# Mutating a minibinder against a Giardia ubiquitin family protein

The binder covers a surface of loops, strands and helices on a ubiquitin family protein from Giardia, where hydrophobic side chains lie among acidic ones and exposed backbone groups.

Target sequence, possibly one domain of the protein: MGIWIIATDDNATKAAVNIDPKATVFDLKRELEKHYCCEPEFMVLSYNGYTLENELTLEECRLQTHSQVFVHARLIGV

Starting binder: SSKAKRIMNQANQILAMTEDQLKDFIKKHGKYLEKIINFLQELIDAGEDAEQAAKLRKRLEKRAKRVEKKMQ

In silico complex, binder last:
Amino acid sequence: MGIWIIATDDNATKAAVNIDPKATVFDLKRELEKHYCCEPEFMVLSYNGYTLENELTLEECRLQTHSQVFVHARLIGV
Amino acid sequence: SSKAKRIMNQANQILAMTEDQLKDFIKKHGKYLEKIINFLQELIDAGEDAEQAAKLRKRLEKRAKRVEKKMQ
């Protein structure tokens, strides 16, 4: 069973994705790539004011069903 | 549209790079730069923000060409 994550960008566009809570943040970025035209390498996710690190699992980040993450691109400094 | 805004935001980030940053970006991520240029062309072909997309594509290609010339 997966959890439902609500991703929102600067344009208030929302996408809901279902994903295993044992998956990594990088895995979540790969799912979000389908919705946001941004490769995971350049994708920044934040939750409750904290930037999510690629190697952590979603449950380690305390993400739950209906958690909202913010998505933006950062190309400078990569 | 939101897709167009996201593509143009990324193009603007590339145009805001210094010459040294762009040299490094081209070396490490040249394929992604080509992908952004192709997305801008898709916007032009679809007529979505075509004037702005064309302006950004032209500026990106010109600057990338100038930087690549200096890398020699």

All structures and binding changes here are computational predictions, not measurements. Each design is made from and compared with the working design, the best so far. Mutations are always in the binder.

## Design 1: S2A+Y32R

Binder S2, in helix 1, touches target T13, while Y32, in helix 2, rests against target E39 and F42. Would S2A+Y32R make the complex more or less stable?

Far less stable, by prediction. No reliable bound arrangement emerges, and this pair alone cannot show which mutation is responsible.

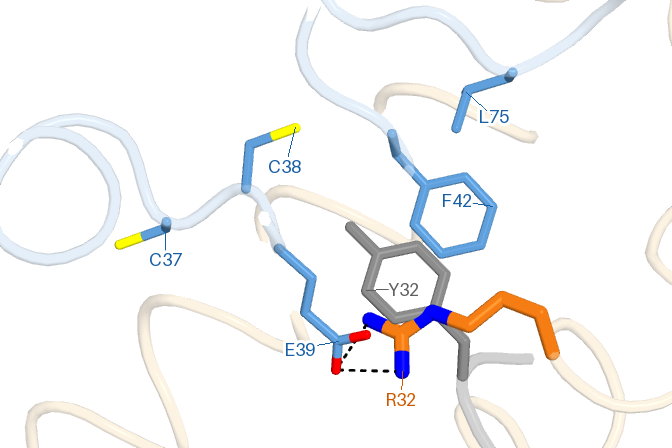
Y32R is shown with the old side chain gray, the new one orange, and target residues including E39 and F42 blue. Each close-up shows one of several predicted models, with close polar atoms joined by dashes; the text counts only contacts that most of the models share.

## Design 2: S2A+Q10M

Binder S2 touches target T13. Q10, in helix 1, hydrogen-bonds to the target's C37 backbone and lies against A73 and L75. Is S2A+Q10M harmful or helpful?

It is predicted to be very harmful, leaving the binder's placement uncertain. Methionine cannot make glutamine's hydrogen bond, though that need not be the cause.

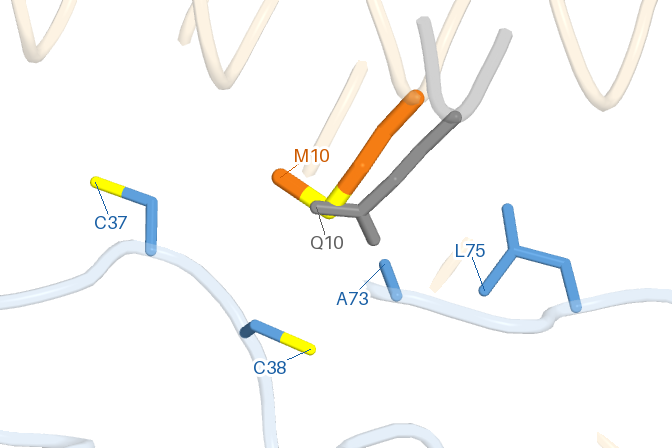
Q10M is shown with target C37, C38, A73 and L75.

## Design 3: R6M+Y32R

Binder R6, in helix 1, forms a salt bridge with target D9, hydrogen-bonds to the H35 backbone and touches Y36. Binder Y32 meets target E39 and F42. Does R6M+Y32R improve binding?

No, predicted binding regresses. M6 keeps only target Y36. R32 retains both neighbours, adding a salt bridge to target E39 and a bond to the C37 backbone, while binder H29 bonds to target E41. These polar gains apparently fail to cover the losses.

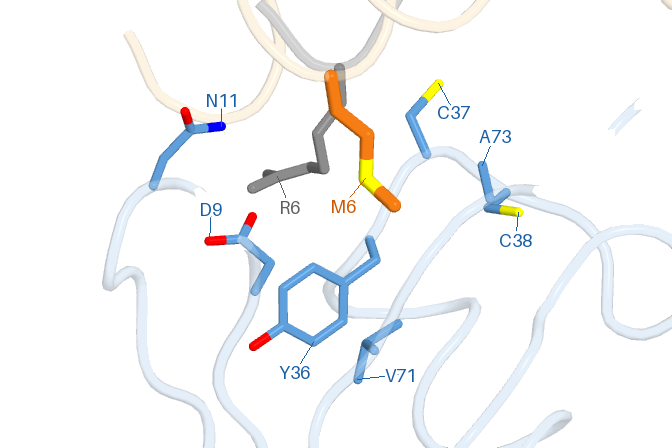
R6M is shown with target residues including D9 and Y36.

## Design 4: Y32R

The binder's Y32 ring lies against target E39 and F42. With Y32R alone, would the complex be more or less stable?

Much less stable in the model, with no dependable placement. The site probably suits tyrosine's rigid ring and hydroxyl better than a flexible, charged chain.

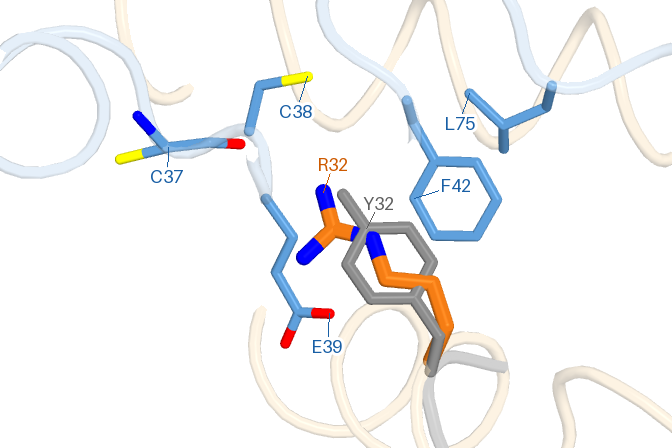
Y32R is laid onto the earlier design's pose beside target C37, C38, E39, F42 and L75.

## Design 5: Q10L+Q13E

Both helix 1 glutamines hydrogen-bond to target backbone, Q10 at C37 and Q13 at A73 and L75. Does Q10L+Q13E harm or help the complex?

The predicted harm is large, and the binding geometry is unresolved. Neither new side chain normally donates hydrogen bonds, which may matter, but their effects cannot be separated.

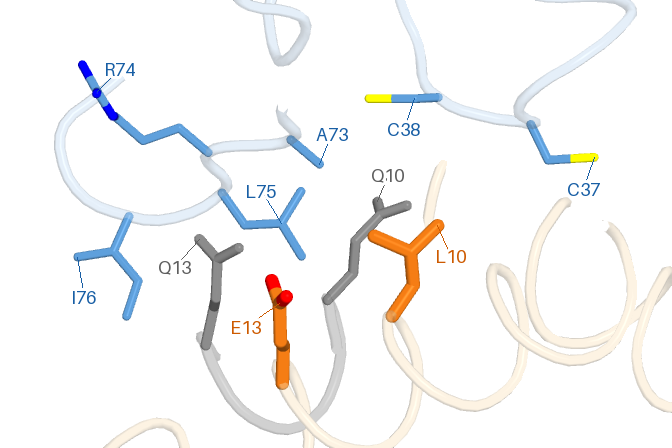
Q10L+Q13E is shown with target residues including C37, A73 and L75.

## Design 6: Q10N+F25M

Binder Q10 reaches target C37, A73 and L75, while F25, in helix 2, meets target F42 and L75. Is Q10N+F25M an improvement?

No, a large regression is predicted, without a trustworthy arrangement. The shorter amide, the missing aromatic ring or both could be responsible.

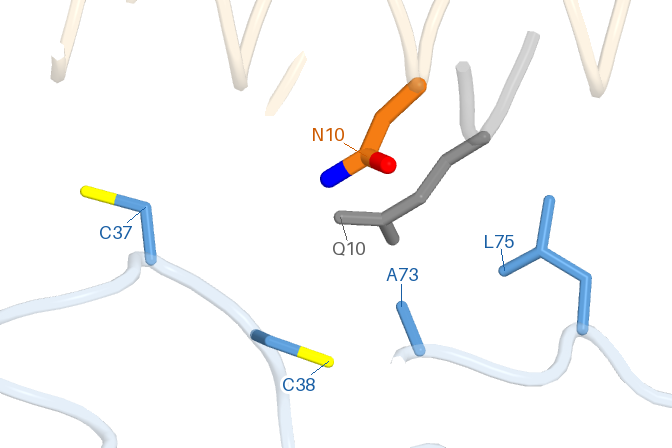
Q10N is shown with target C37, C38, A73 and L75.

## Design 7: S2A

Binder S2 sits against target T13. Would S2A by itself leave the complex more or less stable?

About equally stable, as computed. A2 still touches T13, so the hydroxyl seems dispensable, and S2A alone is unlikely to explain the earlier losses. The starting binder remains the working design.

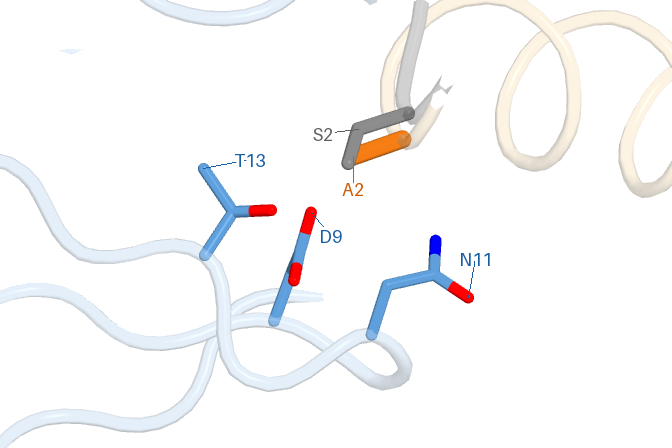
S2A is shown with target D9, N11 and T13.

## Design 8: S2A+Y32F

Binder S2 contacts target T13, and binder Y32 contacts target E39 and F42. Is S2A+Y32F harmful or helpful?

Very harmful in the prediction, which cannot place the binder reliably. Since S2A alone is neutral, suspicion falls on the missing tyrosine hydroxyl, although the starting contacts show no role for it.

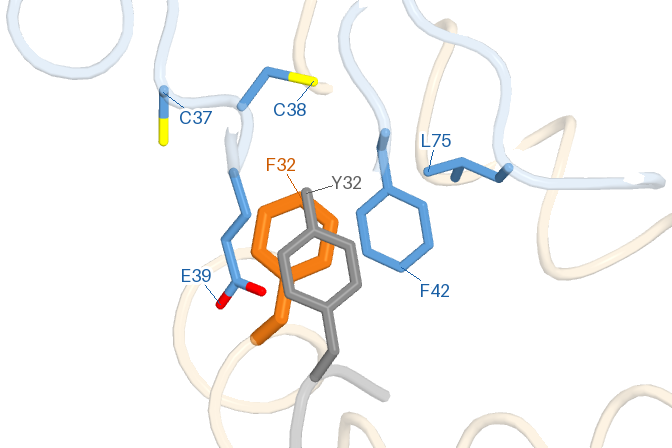
Y32F is shown with target residues including E39 and F42.

## Design 9: K5N

Binder K5, in helix 1, leans on target N11. Does K5N improve binding?

No, predicted binding is neither better nor worse. N5 touches the same residue, suggesting that lysine's length and charge add little. The mutation is not kept.

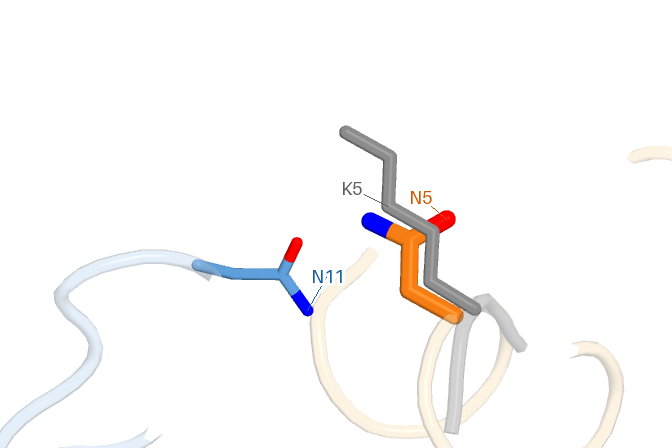
K5N is shown with target N11.

## Design 10: R6M+Q10M

Binder R6 engages target D9, H35 and Y36, while binder Q10 engages target C37, A73 and L75. Would R6M+Q10M make the complex more or less stable?

More stable by prediction, and this becomes the working design. Both positions give up their polar bonds: M6 nestles against target Y36, C38 and A73, and M10 against C38, A73 and L75. Binder S2 gains target Y36, and binder Y32 now hydrogen-bonds to the target backbone at C37 and E39.

The methionines, a helical turn apart, plausibly cover one hydrophobic patch together. Each appears in a poorer design with another partner, so they may depend on one another, but neither is tested alone.

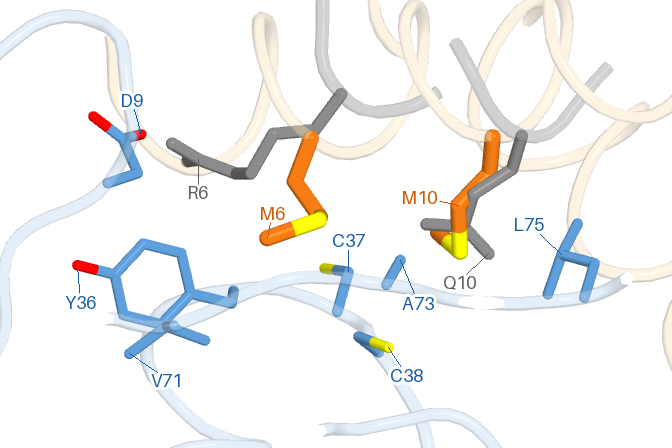
R6M+Q10M is shown with target residues including Y36, C38, A73 and L75.

## Design 11: Y32F+F39N

Binder Y32 bonds to the target's C37 and E39 backbone, and binder F39, also in helix 2, covers target C37. Does Y32F+F39N harm or help?

It harms predicted binding. F32 still meets target E39 and F42 but makes no hydrogen bonds, and N39 only grazes C37. Binder M6 loses target C38, and binder H29 loses a bond to the target's V78 backbone, although binder S2 gains one to target D9. Lost bonding and thinner packing may both contribute.

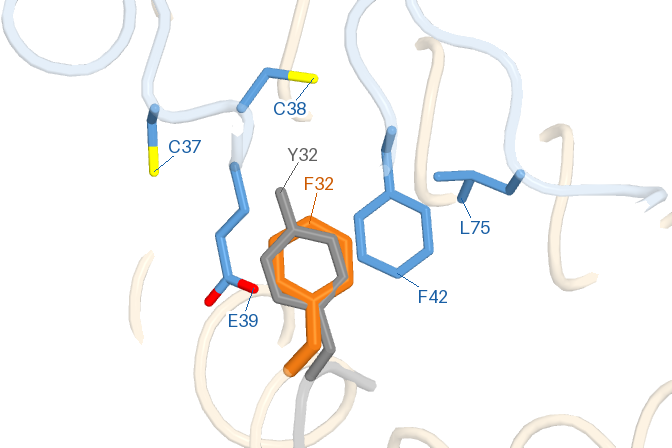
Y32F is shown with target residues including C37, E39 and F42.

## Design 12: Q21M

Binder Q21, in helix 2, only brushes target I76. Is Q21M an improvement?

No, the model predicts a regression. M21 settles against I76, but binder H29 loses its bond to the target's V78 backbone. The extra packing may come at the expense of the fit nearby.

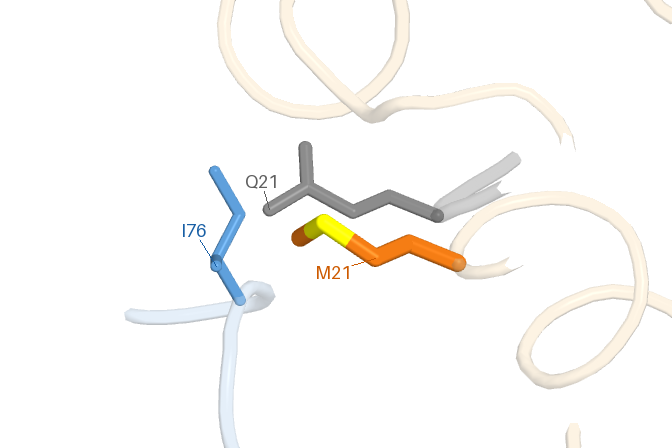
Q21M is shown with target I76.

## Design 13: K28Y+H29Y

In binder helix 2, K28 scarcely reaches target V78, while H29 touches target F42 and bonds to the V78 backbone. Would K28Y+H29Y make the complex more or less stable?

Far less stable, as modelled. Y28 finds no lasting contact. Y29 touches target E41 and F42 and bonds to E41 instead of V78. Losing that backbone anchor may matter, but neither mutation is isolated.

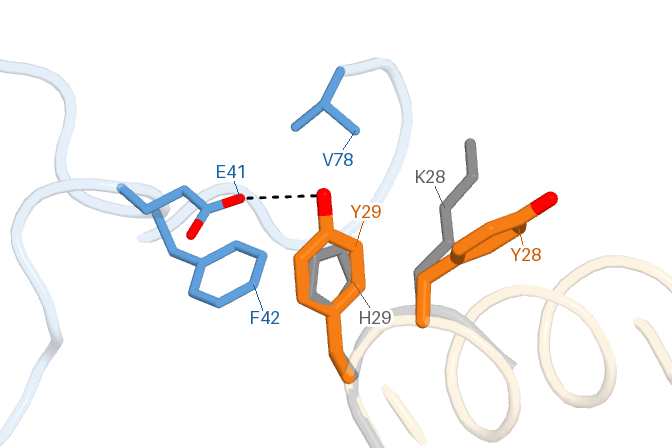
K28Y+H29Y is shown with target E41, F42 and V78.

## Design 14: K5N

Binder K5, now beside M6, still rests on target N11. Is K5N harmful or helpful here?

Helpful, the model predicts, and it joins the working design. N5 keeps the contact and adds a hydrogen bond to N11, while binder M6 gains target H72. The methionines may position helix 1 so that the short amide can bond, which would explain why K5N is neutral in the starting binder.

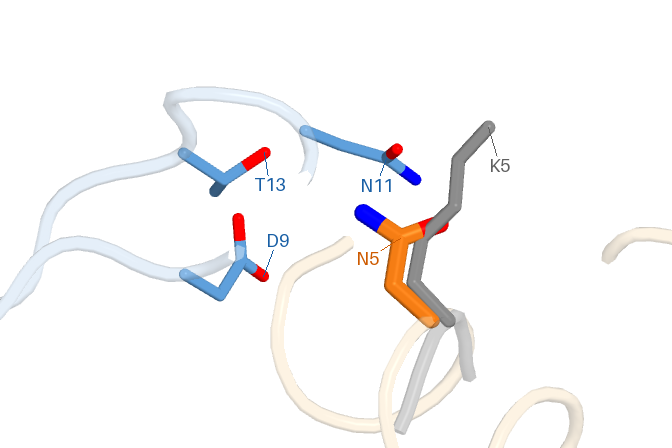
K5N is shown with target D9, N11 and T13.

## Design 15: S2A

Binder S2 now touches target T13 and Y36. Does S2A improve binding?

No, computed binding is about the same, and serine stays. A2 keeps both contacts, and binder H29 gains packing against target V78. Either small side chain seems adequate.

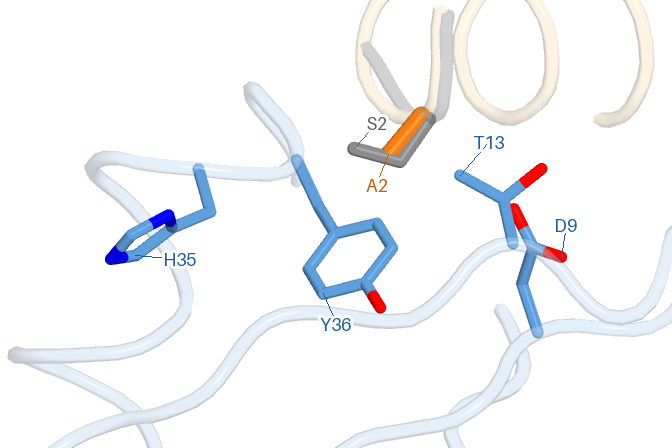
S2A is shown with target D9, T13, H35 and Y36.

## Design 16: N12Q+Y32R

Binder N12, in helix 1, has no consistent target partner, while Y32 meets target E39 and F42 and bonds to the E39 backbone. Would N12Q+Y32R make the complex more or less stable?

Less stable, by prediction. Q12 also lacks a partner. R32 keeps target F42 and bonds to the C37 backbone but loses E39, and binder M6 loses target H72. Y32R is the likelier cause, given its earlier effect alone.

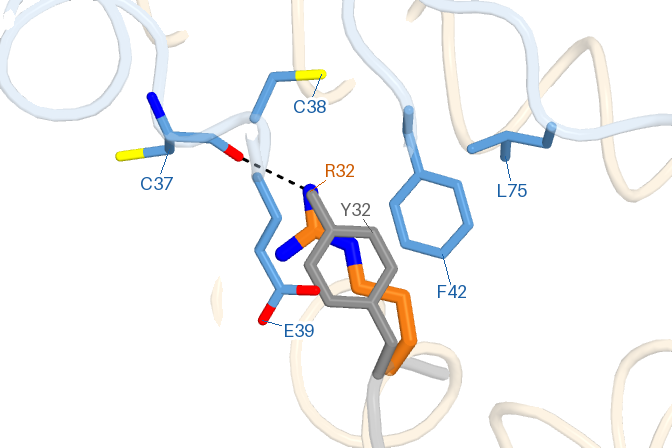
Y32R is shown with target residues including C37, E39 and F42.

## The final design: K5N+R6M+Q10M

Design 14 is the best overall, with a confidently modelled interface and far better predicted binding than the start.

Final sequence: SSKANMIMNMANQILAMTEDQLKDFIKKHGKYLEKIINFLQELIDAGEDAEQAAKLRKRLEKRAKRVEKKMQ

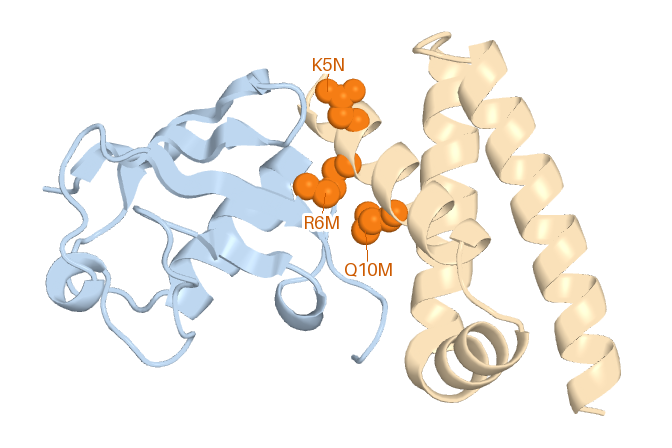
The final complex shows the target pale blue and the binder pale orange, with side chains that differ from the start as orange spheres.

## What this target wants from a binder

In binder helix 1, the predictions favor methionines together at positions 6 and 10, covering target Y36, C38, H72, A73 and L75. Alongside them, asparagine at 5 bonds to target N11, and position 2 accepts serine or alanine. In helix 2, they favor tyrosine at 32 and probably histidine at 29, each pairing a ring against target F42 with a hydrogen bond to target backbone.

Other contacts are retained but never tested individually. Binder Q13 bonds to target backbone, the hydrophobic I14, M17 and F25 surround target L75, binder I7 and F39 cover target C37, and binder K35 pairs with target E39.

The predictions argue against arginine or phenylalanine at binder position 32, methionine at 21, and paired tyrosines at 28 and 29. Every design that changes Q10 without R6M also fares far worse, so the two methionines are best treated as a unit.